The target was the KfrA N-terminal DNA-binding domain-containing protein from Vibrio.

Target sequence: MANGRDAAKATVAAFEMWKATQDDESYSQIIYRGSLSRSEICKAIDCGRSALRQNPELKRQLDELEDNLRNRNVLPPLTVEAKAKKADTSPKLYSGEGNKLATQNNRLQALEVEVIDLRAKNHELERELSRLKELSDVVSELGMIPR

Starting minibinder: SSKKFMRKMRRYLKAAKIAADFGPEDKTIKRLVRLTKRLYRIAKKYGKLSKKLQKIFLKYAKKYERKMIKAVKKLARSQ

A model of the two together, with the target as the first chain:
């Protein structure tokens, strides 16, 4: 089905986006039973658990990531039992649902960035004023020394 | 720590590029990419000022990444 293939590619893109922003510290916070938590990954990339199992490219990339993390000692090494377990157990339930239409909040998002910019400018100005006050205090002390 | 902060911000730009490559003509993705790029420019200019500001920059970068992930998934459903 064309929608199924496009959905699979979208899920892989979402995983790549998520992976791009992770570091060893964030990976270590989602370890579950010696591996990366599938529940946390599914939540992060907006997919069902079956997508992790059924999507060959996603499975390949996730396996590669975990192997890399084990080589760097972020994940513990696989036990013999874990390596032997490969059972594919449950039949599929699909779910396809999404919020439509997101014309709300577009202006709010732009305003949020503007508020952040204004806060940063405020902090810079406050810092500059503080430095000028320190400098002014030094100059005043020097000027208060007659001669 | 400021070096680590800017590295994290650059990672959000990388994620935005992946989203833009997936849906280059999608209005929502284009908007979120622009917001992420603007946030990055602000963070680059002001990011050393305080750890509190760094947390705010990262909070919004992550928020926009999550919205981009949803937009990528939505685009695949709507064709």
């Amino acid at each position: 089905m064309a929608n199924g293939r496009d959905a699979a590619k979208a899920t892989v893109a979402a995983f790549e986006m998520w992976k791009a922003t992770q570091d060893d510290e964030s990976y270590s916070q989602i370890i579950y039973r010696g591996s990366l938590s599938r529940s946390e990954i599914c939540k992060a990339i907006d997919c069902g658990r079956s997508a992790l199992r059924q999507n060959p490219e996603l499975k390949r990339q996730l396996d590669e990531l975990e192997d890399n993390l084990r080589n760097r000692n972020v994940l513990p090494p696989l036990t013999v039992e874990a390596k032997a377990k490969k059972a594919d157990t449950s039949p599929k339930l699909y779910s396809g649902e999404g919020n439509k239409l997101a014309t709300q909040n577009n202006r709010l998002q732009a305003l949020e960035v503007e508020v952040i910019d204004l806060r940063a400018k405020n902090h810079e100005l406050e810092r500059e004023l503080s430095r000028l006050k320190e400098l002014s205090d030094v100059v005043s002390e020097l000027g208060m020394i007659p001669r | 720590s400021s070096k680590k902060f800017m590295r994290k911000m650059r990672r959000y730009l990388k994620a935005a590029k992946i989203a833009a490559d997936f849906g280059p003509e999608d209005k929502t993705i284009k908007r979120l990419v622009r917001l992420t790029k603007r946030l990055y420019r602000i963070a680059k200019k002001y990011g050393k000022l305080s750890k509190k500001l760094q947390k705010i920059f990262l909070k919004y970068a992550k928020k926009y990444e999550r919205k981009m992930i949803k937009a990528v998934k939505k685009l695949a459903r709507s064709q």

Every structure here, like every gain, loss and tie, was computed rather than measured.

When the first step introduced Y to P at position 60 and E to D at position 65, the predicted complex was weaker. In the binder's third helix, Y60 had rested against target E112 and I116, and E65 had hydrogen-bonded to target T21. The binder shifted, and both replacements only grazed the target. Proline may have distorted the helix. The starting design remained the baseline.

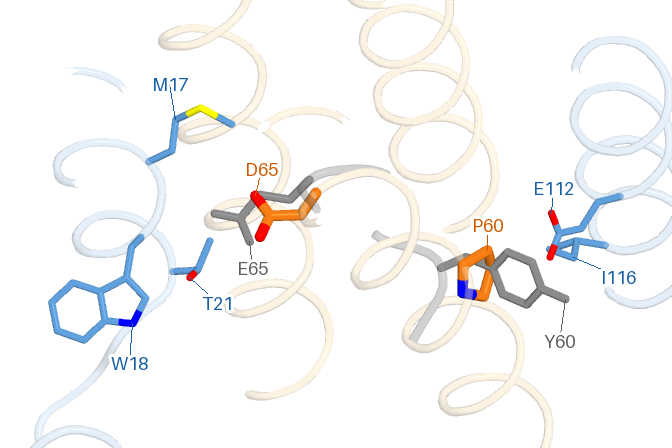
Y to P at position 60 and E to D at position 65 (old side chains gray, new orange), with target T21, E112 and I116 in blue. Dashes in these pictures mark polar contacts in a single prediction; only those that persist from model to model count as bonds in the text.

Given L to V at position 53 and M to I at position 68, predicted binding dropped sharply. Both sat in helix 3, where L53 had met target A120 and H123, while M68 only brushed target M17. The variant found no reliable placement, perhaps because beta-branched side chains suit helices poorly.

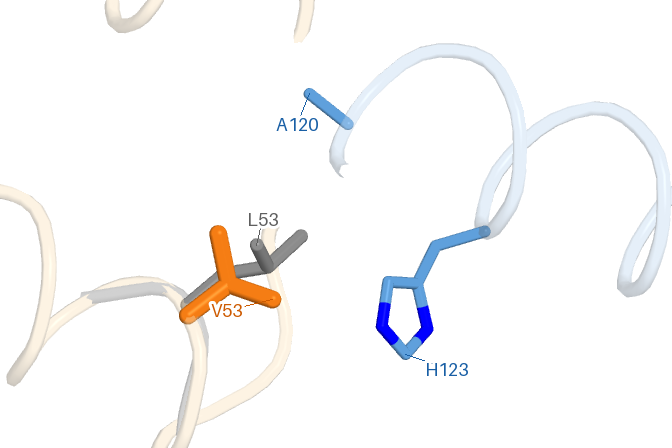
L to V at position 53, overlaid on the baseline pose near target A120 and H123.

Once R to H at position 11 and A to R at position 19 were introduced, the design became a much weaker binder in the prediction, with no dependable pose. In helix 1, R11 had formed a salt bridge with target D23, and A19 had nestled against target M17. A long, charged arginine plausibly fitted badly against that greasy methionine.

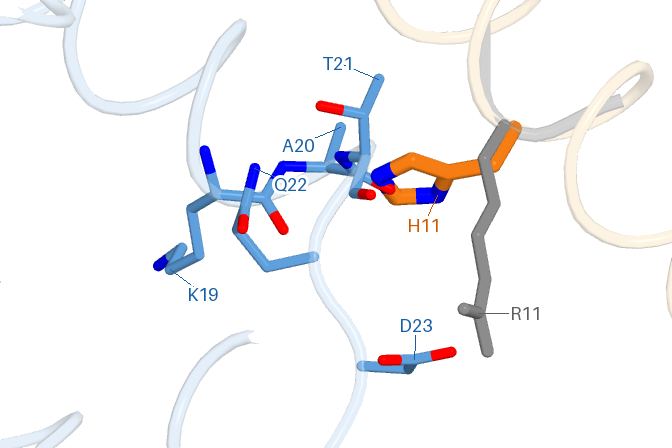
R to H at position 11, overlaid on the baseline pose near target T21 and D23.

With Y to I at position 46 and R to P at position 66, modelled engagement waned severely, leaving no credible complex. Y46, in helix 2, had covered target A120, K121 and E124. Binder R66 had hardly touched the target, so any harm there probably came from proline breaking helix 3.

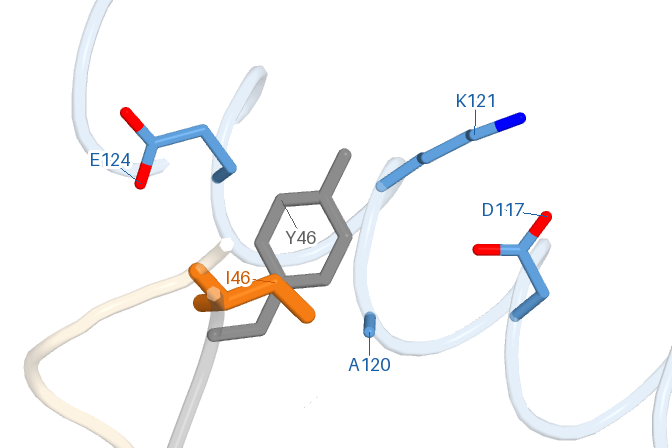
Y to I at position 46, overlaid on the baseline pose near target A120, K121 and E124.

Honestly, the mutant with I to D at position 18 and K to R at position 63 looked like a big step backward, with no trustworthy predicted pose. Binder I18 had leaned on target E16 and M17, and binder K63 had paired with target E112. Arginine kept the charge, so suspicion fell on aspartate, which put an acid beside another acid.

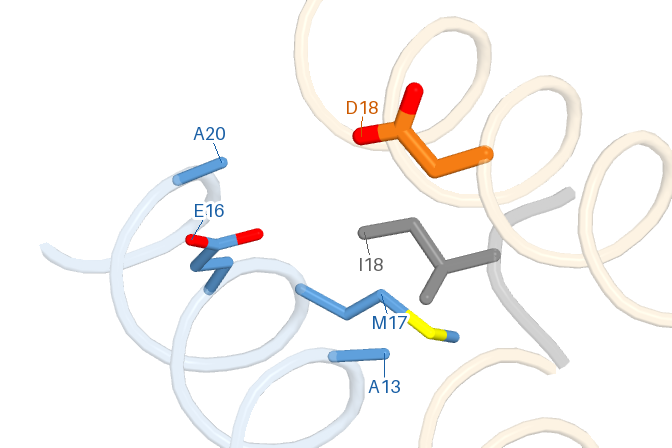
I to D at position 18, with target A13, E16, M17 and A20.

Bearing L to E at position 53 and F to I at position 57, the binder was predicted to bind far less strongly and could not be placed with confidence. Its L53 and F57 had lain along target A120, H123 and I116. Adding charge and removing a ring may have spoiled that hydrophobic face.

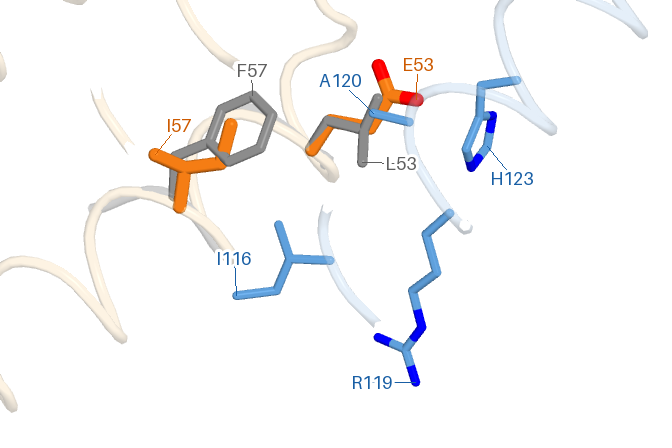
L to E at position 53 and F to I at position 57, overlaid on the baseline pose near target I116, A120 and H123.

When A to L at position 15 and R to Q at position 38 went in, the computed complex was far weaker and its geometry uncertain. Binder A15 had sat against target M17, where leucine might not fit. Glutamine, in helix 2, also lacked the charge for R38's salt bridge to target D117.

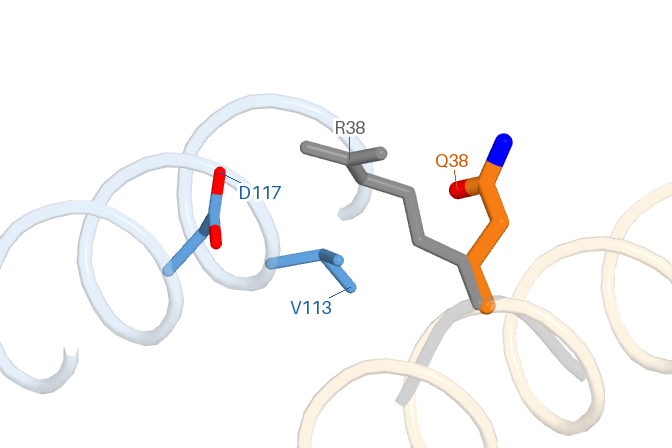
R to Q at position 38, overlaid on the baseline pose near target V113 and D117.

Given Y to L at position 46 and K to H at position 73, predicted binding rose, and this pair became the baseline. The pose moved, and L46 kept none of the tyrosine's steady contacts. Binder H73 retained lysine's contact with target T11 and its hydrogen bonds to the backbone of target I45 and D46, while packing against D46 instead of A10. A compact polar ring may suit that spot, though neither mutation was tested alone.

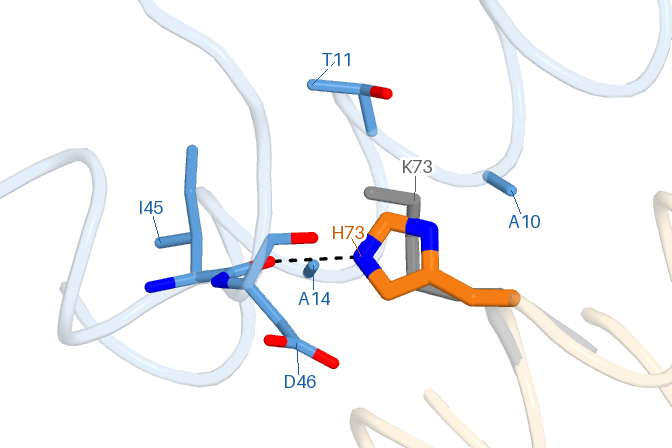
K to H at position 73 near target T11, I45 and D46, with the old binder overlaid on the new pose.

Once F to L at position 22 and R to P at position 66 were introduced, the binder was expected to be much weaker, with no settled pose. Its F22 had spread across target K9, A10 and A13, and its R66 now hydrogen-bonded to the backbone of target A44. Leucine offered less surface, and proline again threatened the helix.

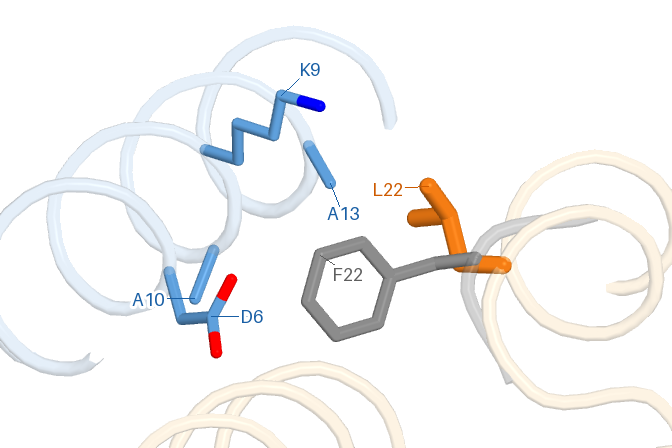
F to L at position 22, overlaid on the baseline pose near target K9, A10 and A13.

With A to L at position 19 and A to V at position 76, predicted engagement waned steeply. L19 still touched target M17, and V76 reached beyond target D6 to A2 and A10. But the binder shifted, its I69 losing target M17 and its H73 losing target T11. The extra bulk may have pried better contacts apart.

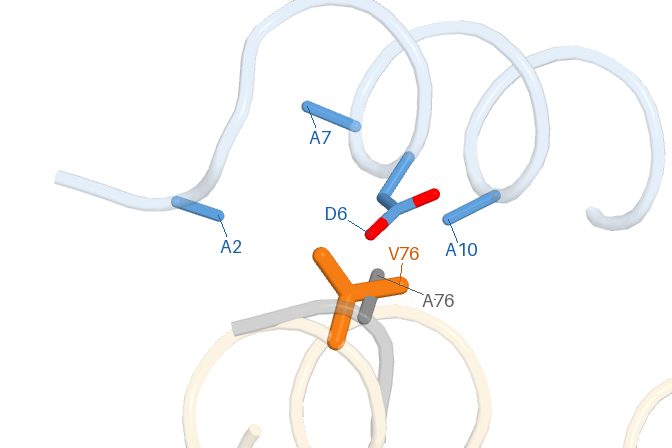
A to V at position 76 near target A2, D6 and A10, with the old binder overlaid on the new pose.

The mutant with I to V at position 18 and E to W at position 65 honestly looked like a wash in the prediction. V18 kept target A13 and M17 but lost E16. W65 traded the hydrogen bond to target T21 for one to M17's backbone and added packing against M17, W18 and A44. The pose shifted and binder R66 lost its hydrogen bond, so gains and losses perhaps cancelled. The baseline stood.

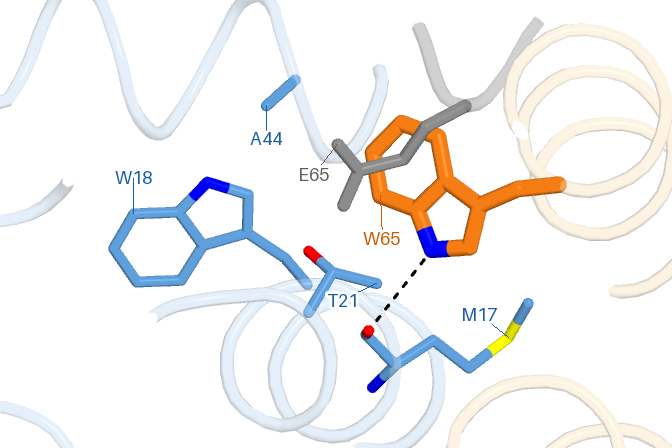
E to W at position 65, with target M17, W18, T21 and A44.

Bearing F to E at position 22 and H to F at position 73, the binder bound far less strongly in the model and had no convincing placement. Glutamate put charge where a ring had covered target A10 and A13, and phenylalanine's side chain could not hydrogen-bond to target I45 and D46. Either could explain the loss.

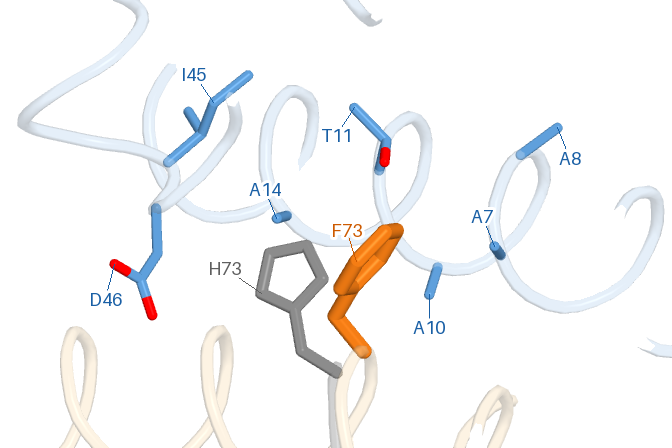
H to F at position 73, overlaid on the baseline pose near target T11, I45 and D46.

When Y to R at position 60 and H to Q at position 73 were introduced, the predicted complex was essentially no different, and neither was kept. Position 60 by now had no stable target contact with either residue. Q73 preserved the hydrogen bonds to the backbone of target I45 and D46 and added one to T11, suggesting that hydrogen bonding mattered more than the ring.

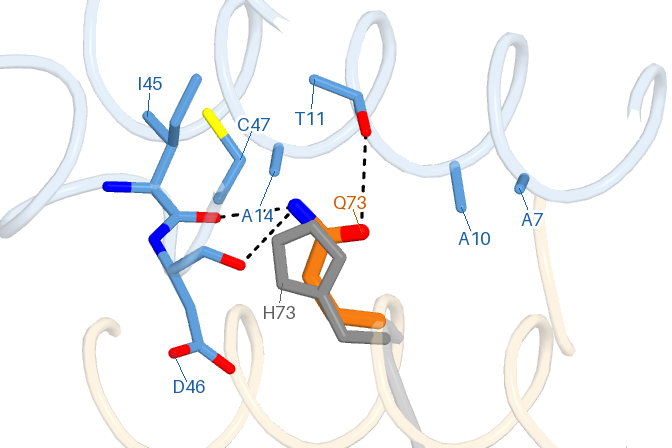
H to Q at position 73 near target T11, I45 and D46, with the old binder overlaid on the new pose.

With R to N at position 11 and A to G at position 76, modelled engagement intensified, and both joined the baseline. N11 still touched target T21 but gave up the salt bridge to D23. G76 exchanged alanine's contact with target D6 for a backbone-to-backbone hydrogen bond with A7. Dropping the methyl group may have let helix 3 approach more closely, although the two effects were not separated.

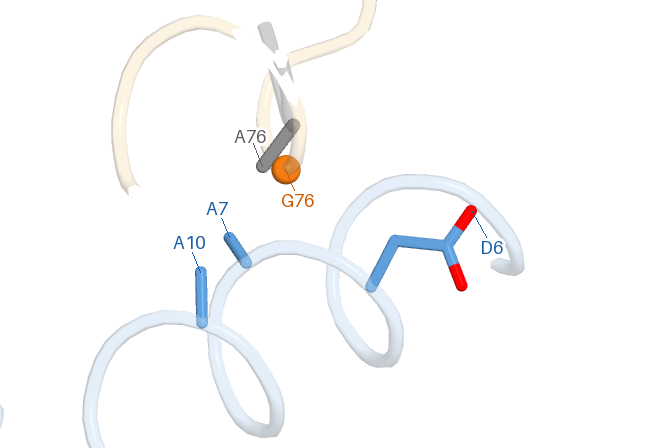
A to G at position 76 near target D6, A7 and A10, with the old binder overlaid on the new pose.

Honestly, F to W at position 57 with E to V at position 65 looked like a predicted tie, leaving the baseline unchanged. Neither ring at 57 held a lasting target contact. V65 lost the hydrogen bond to target T21, and binder N11 slipped off that residue too, so those contacts seemed dispensable.

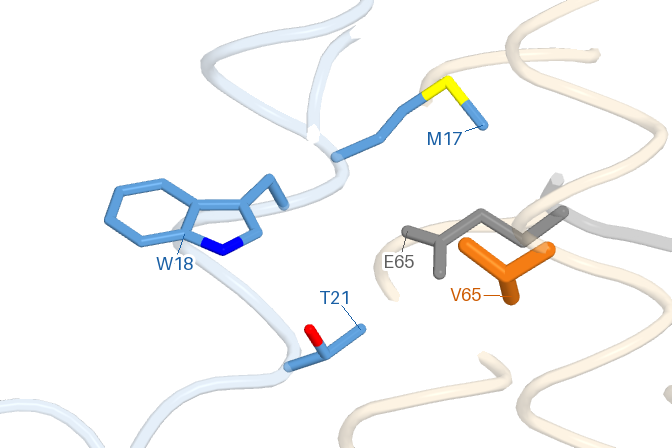
E to V at position 65, with target M17, W18 and T21.

Bearing L to R at position 53 and Y to I at position 64, the binder was predicted to bind less strongly, so both were dropped. L53 had come to rest against target R131 and L132, whereas R53 formed a salt bridge with target E128. As the pose moved, I64 reached target L142, where tyrosine had made no steady contact. The new contacts did not explain the decline, but losing leucine's packing might.

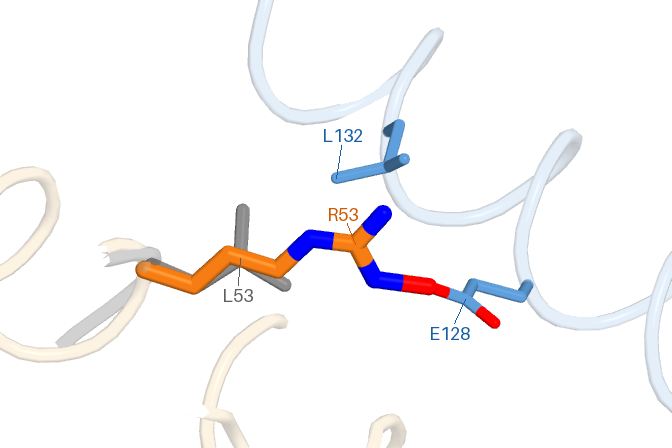
L to R at position 53 near target E128 and L132, with the old binder overlaid on the new pose.

The best design carried Y to L at position 46, K to H at position 73, R to N at position 11 and A to G at position 76. It was predicted to be far better than the start, with a confidently modelled interface.

Final sequence: SSKKFMRKMRNYLKAAKIAADFGPEDKTIKRLVRLTKRLYRIAKKLGKLSKKLQKIFLKYAKKYERKMIKAVHKLGRSQ

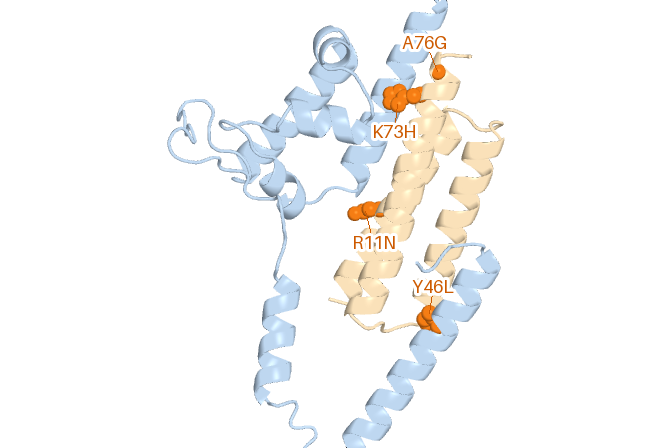
The final complex, with the target pale blue, the binder pale orange and the changed side chains as orange spheres.

The predictions favored a binder that gripped mainly through helices 1 and 3. On the binder, that meant small A15 and A19 and hydrophobic I18 and I69 around target M17, with aromatic F22 over target K9, A10 and A13. They also favored a hydrogen-bond donor such as histidine or glutamine at 73, facing the backbone of target I45 and D46, along with glycine at 76 and leucine at 53. Binder R66 and K70 supplied positive charge beside target D46, while position 65 was more forgiving.

Because mutations came in pairs, the warnings were inferences too: avoid proline within helix 3, added bulk at 15, 19 or 76, charge at 18, 22 or 53, and a nonpolar side chain at 73.